Designing a minibinder for a hemerythrin domain-containing protein

How can a small protein cover greasy side chains while also satisfying the charges around them? The target, a hemerythrin domain-containing protein from Pseudonocardiaceae, poses this problem at a largely helical site that mixes valine and tyrosine with acids, arginines and histidines. The binder is a helical protein of 91 residues. All structures here are computed, and effects on binding are judged from the modelled interfaces, not measured.

Target sequence: MSQQTPGWGDRLVAAHDALRGSVAAARAAPSANGAGLAEQLRNHCETVCVYLHGHHTTEDGALFPHLADVDPGLAPALERLRREHVVVDRILRDVDALVAAVEPERVREELDRLATELDAHFAYEEEWLVATLNALTGPVPWDPHRPERLP

Starting binder: MSKLSKEEMKKKKSYTIKPFLKMLKRQSEQAKKRFKNGGPLSDLLEFVENYDYVIEYIDYHFGNDFSEEDLKEYNRLKRKYRKFKRKILKR

Folding the sequences together gives this model.
Amino acid sequence: MSQQTPGWGDRLVAAHDALRGSVAAARAAPSANGAGLAEQLRNHCETVCVYLHGHHTTEDGALFPHLADVDPGLAPALERLRREHVVVDRILRDVDALVAAVEPERVREELDRLATELDAHFAYEEEWLVATLNALTGPVPWDPHRPERLP
Amino acid sequence: MSKLSKEEMKKKKSYTIKPFLKMLKRQSEQAKKRFKNGGPLSDLLEFVENYDYVIEYIDYHFGNDFSEEDLKEYNRLKRKYRKFKRKILKR
């Protein structure tokens, strides 16, 4: 991350690193206290779920259609990535259900599964998309972290 | 398979605003407790920064493409937040 102007691929990697950090924080949090699920674990799980759903929604709705237009050779990779988003979505629903059921040790098991799935998913995504993203010169209808700033 | 494309978009929109709204509501409840209990200003300013970020994120990526019920709740949460933010910044 030493480029003076980060490319869109570098921004994707930064977003993935932030999401990895959120999962790691959830995995490190205390699982329970005498009253049930620890508040820290609940907060981290909520944060992880919200931003992962948001990240994948913006990819599926904006980034991936744009990439399919500018580089049709990416279509098979994009199709696999969309399928992997479905897998992640299922894990996140399981986490939500276990949080609601106050099952902290099972929440931790699902967070471990999430971490494994995300590492493989992000590695594949970065392998296939980062070079193309960093080569883009026109407007990109997507920002992985923040809304586009007004000019 | 035309139904699949529209169904994929509907499924992605079934990730509706609702998880974001739950988070915004719960974070506001936590911050109001901190404010009431005289908690550190730095924690309250972090709450403001994070809440503003989520609003910008939602507005940018989702706009007003929500159910009428969810849009009504989102607008209600933003109004309550704006009032509370002014209290925090006075402190």

Each candidate is made from the baseline, the best design so far, and compared with it. Mutations are always in the binder, and target residues are identified as such.

What happens with T16→V and K90→S? Predicted binding is improved, and this candidate becomes the baseline. In the binder's first helix, T16 has no stable partner, whereas V16 rests against the target's T57. Replacing a hydroxyl with a methyl plausibly favors that packing. Loop position 90 makes no lasting contact either way, so valine is the likelier cause, though the pair is not separated.

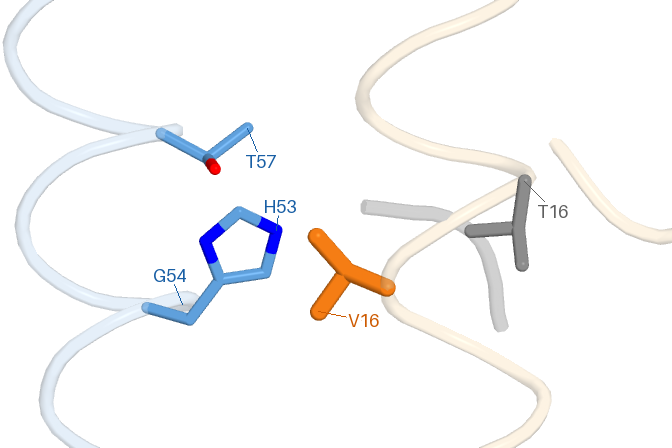
T16→V, with the old side chain in gray, the new one in orange and target residues H53, G54 and T57 in blue. The close-ups each come from a single predicted structure, whose polar contacts are dashed; the description keeps to bonds found in a majority of the models.

How do K12→E and Y57→N fare? Computed binding drops sharply, with no reliable placement of the binder. In the baseline, K12 forms a salt bridge with the target's D60, and Y57, in the second helix, lies against the target's Y51. Glutamate would set acid against acid, and asparagine removes an aromatic surface. Either could be responsible, and neither is kept.

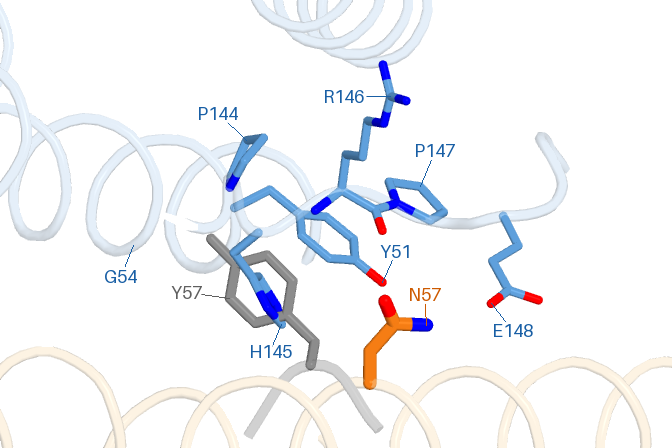
Y57→N among target residues Y51, G54 and P144 through E148.

What does L4→E do? Predicted affinity is much lower, and the binding arrangement becomes uncertain. L4 sits in a loop and has no persistent contact with the target, so the contacts do not explain the loss. Leucine stays.

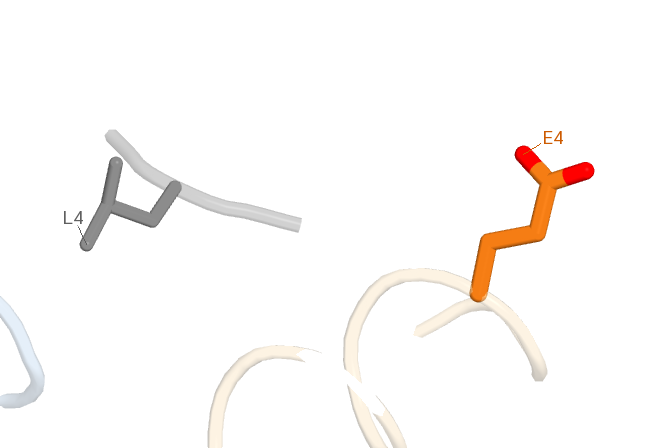
L4→E laid onto the baseline's pose, with no target residue close enough to draw.

And V54→A? The modelled interface improves greatly, giving a new baseline. Both side chains, in the second helix, only graze the target's Y51. Elsewhere, K12 and R26 gain packing against the target's D60 and E46 respectively, and Y57 gains a hydrogen bond to the backbone of the target's H55, although M23 leaves the target's T47. The smaller side chain may let the helices settle more closely onto the site.

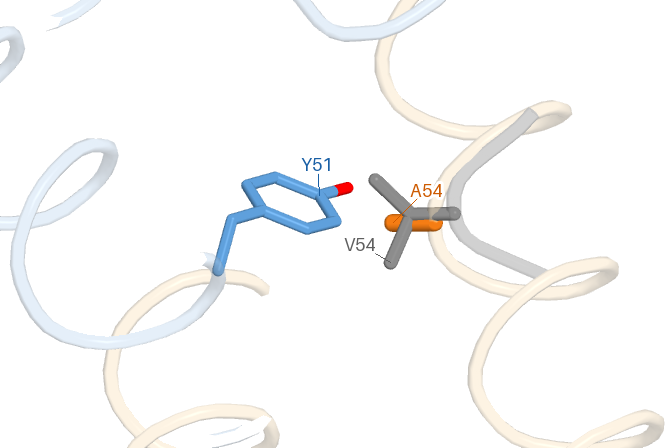
V54→A beside the target's Y51.

What follows from K12→R, F20→P and F62→A? This candidate is expected to be a weaker binder and is set aside. R12 loses the salt bridge to the target's D60. P20 keeps the target's V50 but not its Y51, and proline may distort the first helix. A62 gives up phenylalanine's packing on the target's G54 and T57. These losses arrive together, so none can be singled out.

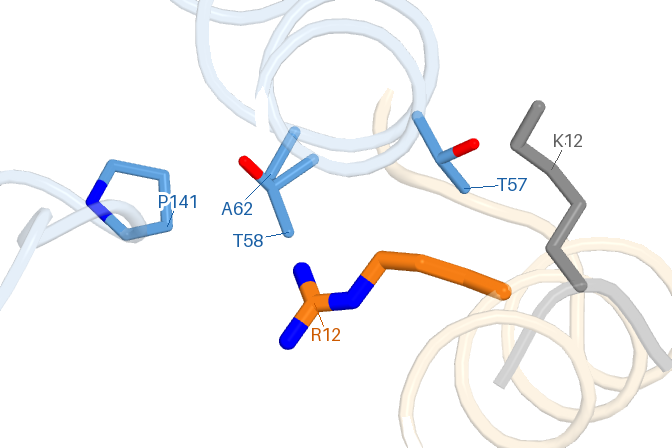
K12→R near target residues T57, T58, A62 and P141, with the old binder laid onto the new pose.

How about S5→R with Y51→F? Predicted binding is reduced, so the baseline stands. R5 reaches from its loop to the target's P65, where serine has no regular partner, while binder position 51 makes no steady contact in either form. Meanwhile M9, K12 and F62 lose packing on the target's T57, D60 and G54 respectively, suggesting a shift that costs more than it gains.

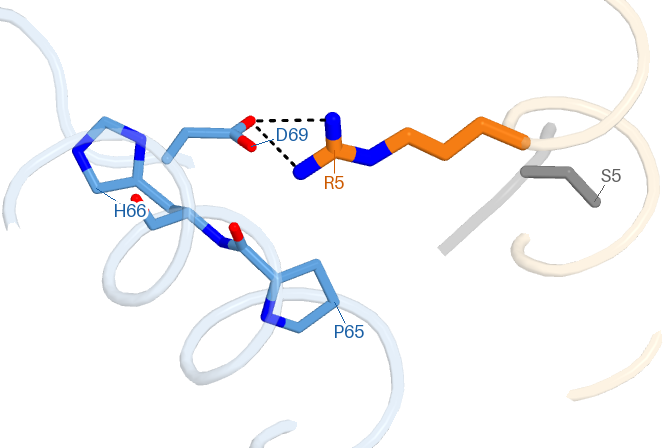
S5→R near target residues P65, H66 and D69, with the old binder laid onto the new pose.

Where do L4→P, Y15→R and E56→R lead? The modelled interface deteriorates severely, and all three are dropped. P4 packs against the target's R82, but R15 brings a positive charge close to the target's R93. R56 forfeits glutamate's salt bridge to the target's R146 and its hydrogen bond to the target's H145. Mismatched charge is a reasonable explanation, though neither arginine is tested alone.

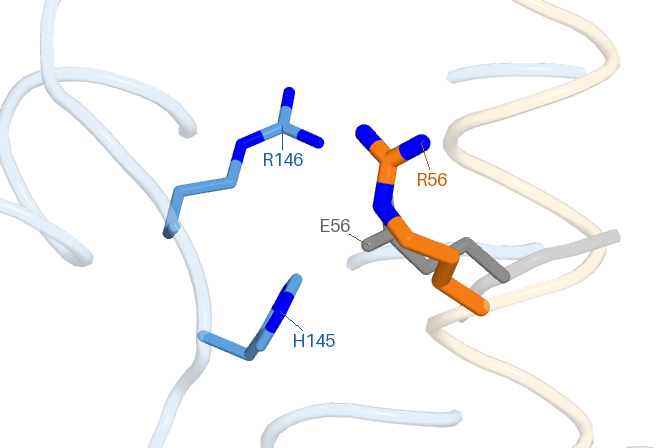
E56→R beside the target's H145 and R146.

What is the effect of F20→W, Y53→T and H61→V? Computed binding falls steeply, leaving no dependable pose, and the baseline is retained. There, Y53 nestles among the target's Y51, R149, L150 and P151 and hydrogen bonds to the target backbone at H145 and R146. Threonine is probably too short to do the same. Valine may also lose H61's fit against the target's T58 and P144, and tryptophan may crowd the target's V50 and Y51.

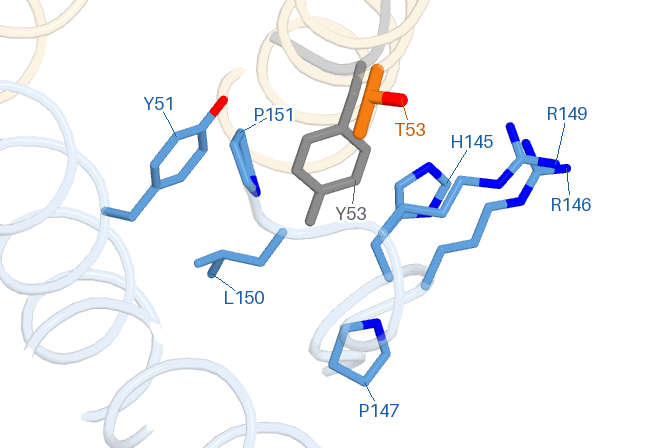
Y53→T laid onto the baseline's pose, among target residues including Y51, H145, R146 and L150.

What comes of R26→M and Q30→K? Predicted affinity is far lower, with no trustworthy complex, so both are rejected. In the baseline's first helix, R26 pairs with the target's E46, while Q30 touches the target's E39 and hydrogen bonds to its N43. Methionine has no charge and lysine has no amide, so the pair probably dismantles this polar network.

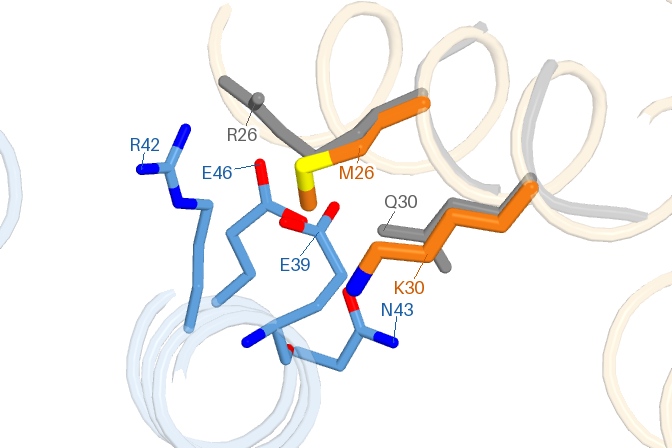
R26→M and Q30→K laid onto the baseline's pose, facing target residues E39, R42, N43 and E46.

How does K12→R with E56→Q compare? Computed binding goes down, and neither is adopted. This time R12 preserves lysine's salt bridge and packing with the target's D60. Q56, however, loses the bridge to the target's R146 and only brushes its H145. Since glutamine is close to glutamate in shape, the missing charge is the likelier cause.

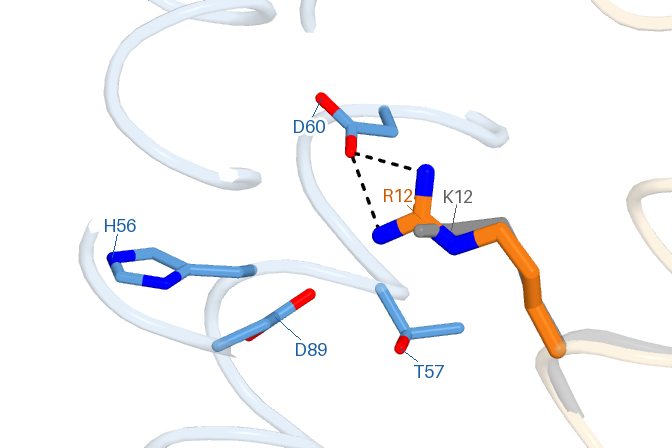
K12→R near target residues H56, T57, D60 and D89.

What about P19→K, S28→G and Y81→H? Predicted affinity is higher, and all three enter the baseline. P19 scarcely reaches the target's V50, whereas K19 forms a salt bridge with the target's D96. Nearby, Y15 now packs against the target's H53 and R93. Positions 28 and 81 make no stable target contact before or after. The new charge pair and the removal of a helical proline are plausible reasons, though position 19 is not isolated.

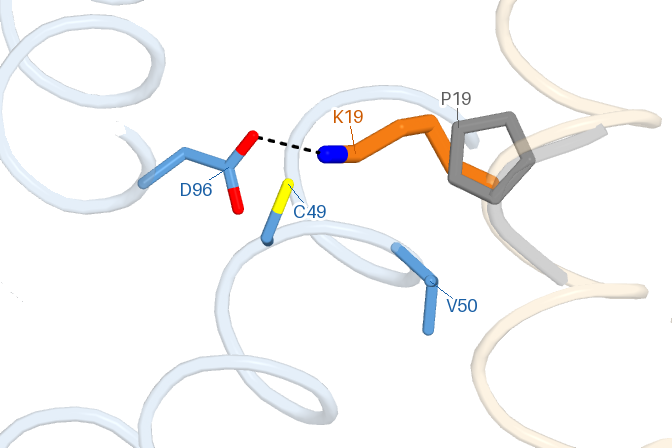
P19→K near target residues C49, V50 and D96.

What does S2→T bring? Predicted binding is essentially unchanged, so serine remains. S2, in a loop, skims the target's E79 and R82. T2 makes a backbone hydrogen bond with that arginine, but Y15 loses its packing on the target's R93, perhaps offsetting the gain.

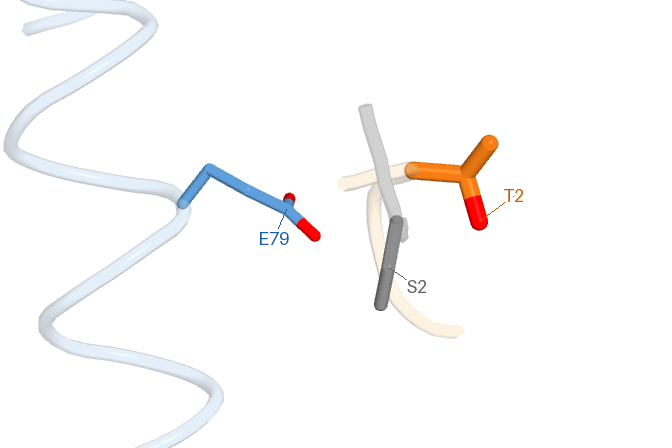
S2→T beside the target's E79.

How does Y15→W fare? Computed binding holds about level, and tyrosine stays. Both rings lie against the target's H53 and R93, so the larger one appears to find nothing further to grip.

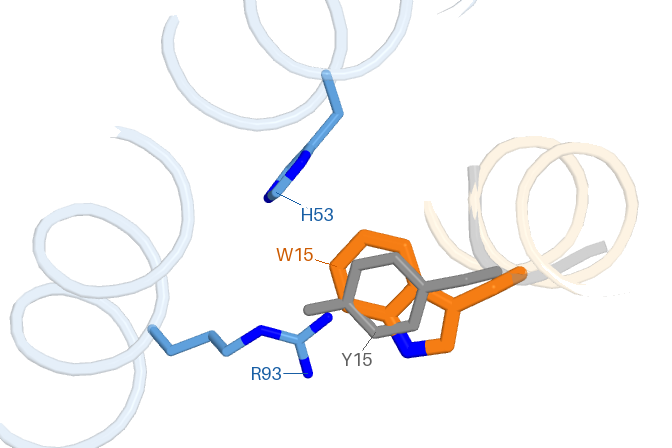
Y15→W beside the target's H53 and R93.

What results from F20→L? Predicted affinity is about the same, leaving the baseline in place. Leucine keeps contact with the target's V50 but not its Y51, which M23 now covers. A few hydrogen bonds to the target backbone disappear elsewhere, and the repacking may compensate.

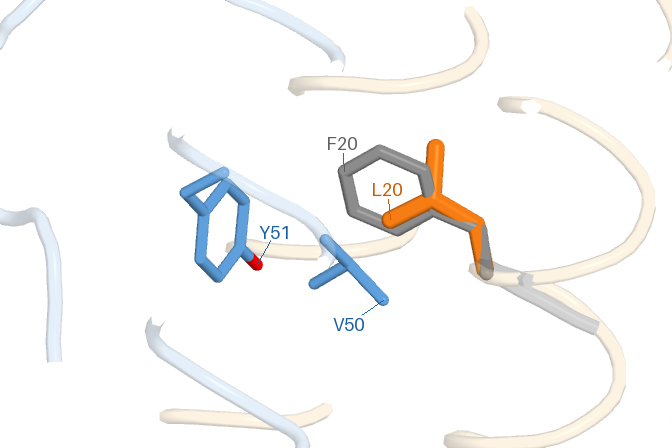
F20→L beside the target's V50 and Y51.

And V16→I? The modelled interface is about as good as before, and valine is retained. Isoleucine keeps valine's contact with the target's H53 and adds the target's T57, but F62 loses that same threonine, apparently an even trade.

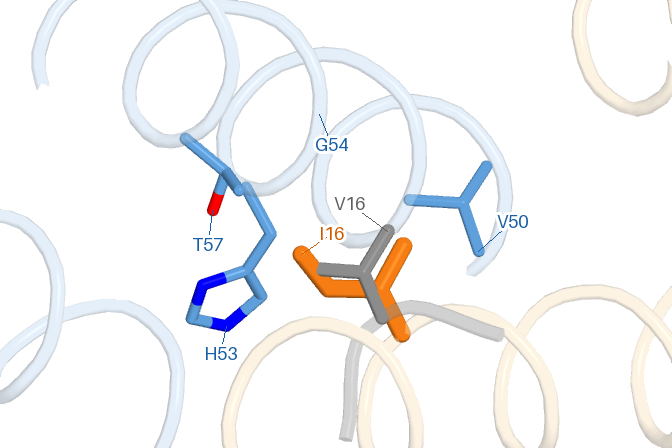
V16→I among target residues V50, H53, G54 and T57.

What happens with K13→E and F20→I? Predicted binding hardly moves, and neither is carried forward. Position 13 only grazes the target's T57 with either charge. Like leucine, I20 holds the target's V50 without its Y51, again suggesting that an aromatic ring is dispensable here.

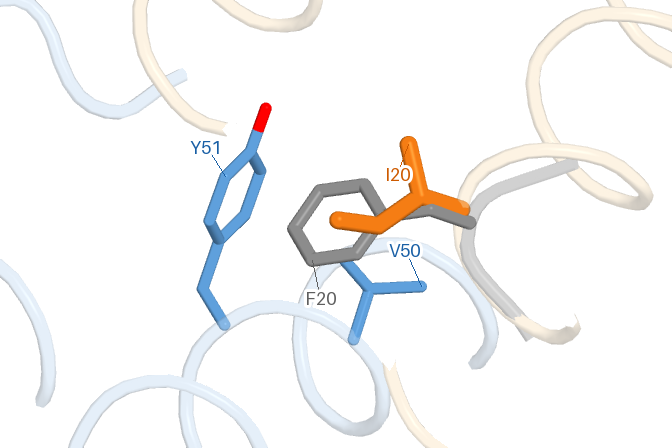
F20→I beside the target's V50 and Y51.

The best design overall carries T16→V, P19→K, S28→G, V54→A, Y81→H and K90→S, and is expected to be a much stronger binder than the starting one.

Final binder: MSKLSKEEMKKKKSYVIKKFLKMLKRQGEQAKKRFKNGGPLSDLLEFVENYDYAIEYIDYHFGNDFSEEDLKEYNRLKRKHRKFKRKILSR

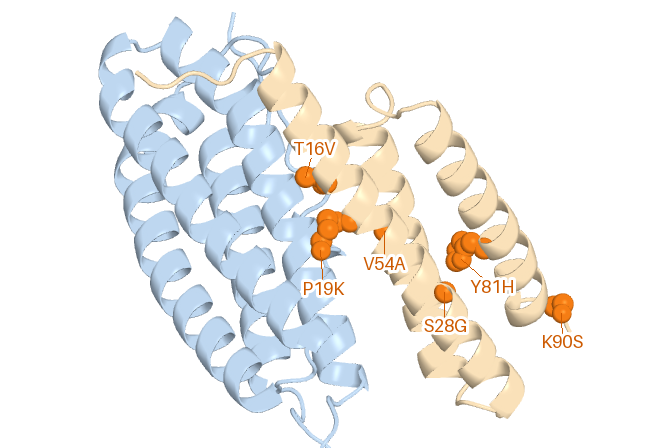
The final complex, with the target in pale blue, the binder in pale orange and the side chains that differ from the start as orange spheres.

The predictions favor a packed center flanked by matched charges. On the binder's first helix, that means an aromatic ring at 15 and valine or isoleucine at 16 against the target's H53, with M23 and phenylalanine, leucine or isoleucine at 20 over the target's V50. On the second, Y53 and Y57 meet the target's Y51, while Y60, H61 and F62 extend the packing. Position 54 is better kept small: alanine there gives the only large predicted gain.

Around this center, the models favor lysines at 12 and 19 for the target's D60 and D96, R26 for its E46, glutamines at 27 and 30 for its N43, and an acid at 56 for its R146. They argue against facing like charges at 12, 15 or 56, shrinking the second helix's aromatic residues, or placing proline in the first helix, though these lessons come from combined mutations. Glutamate at 4 is strongly disfavored on its own, a reminder that a position with little contact can still matter.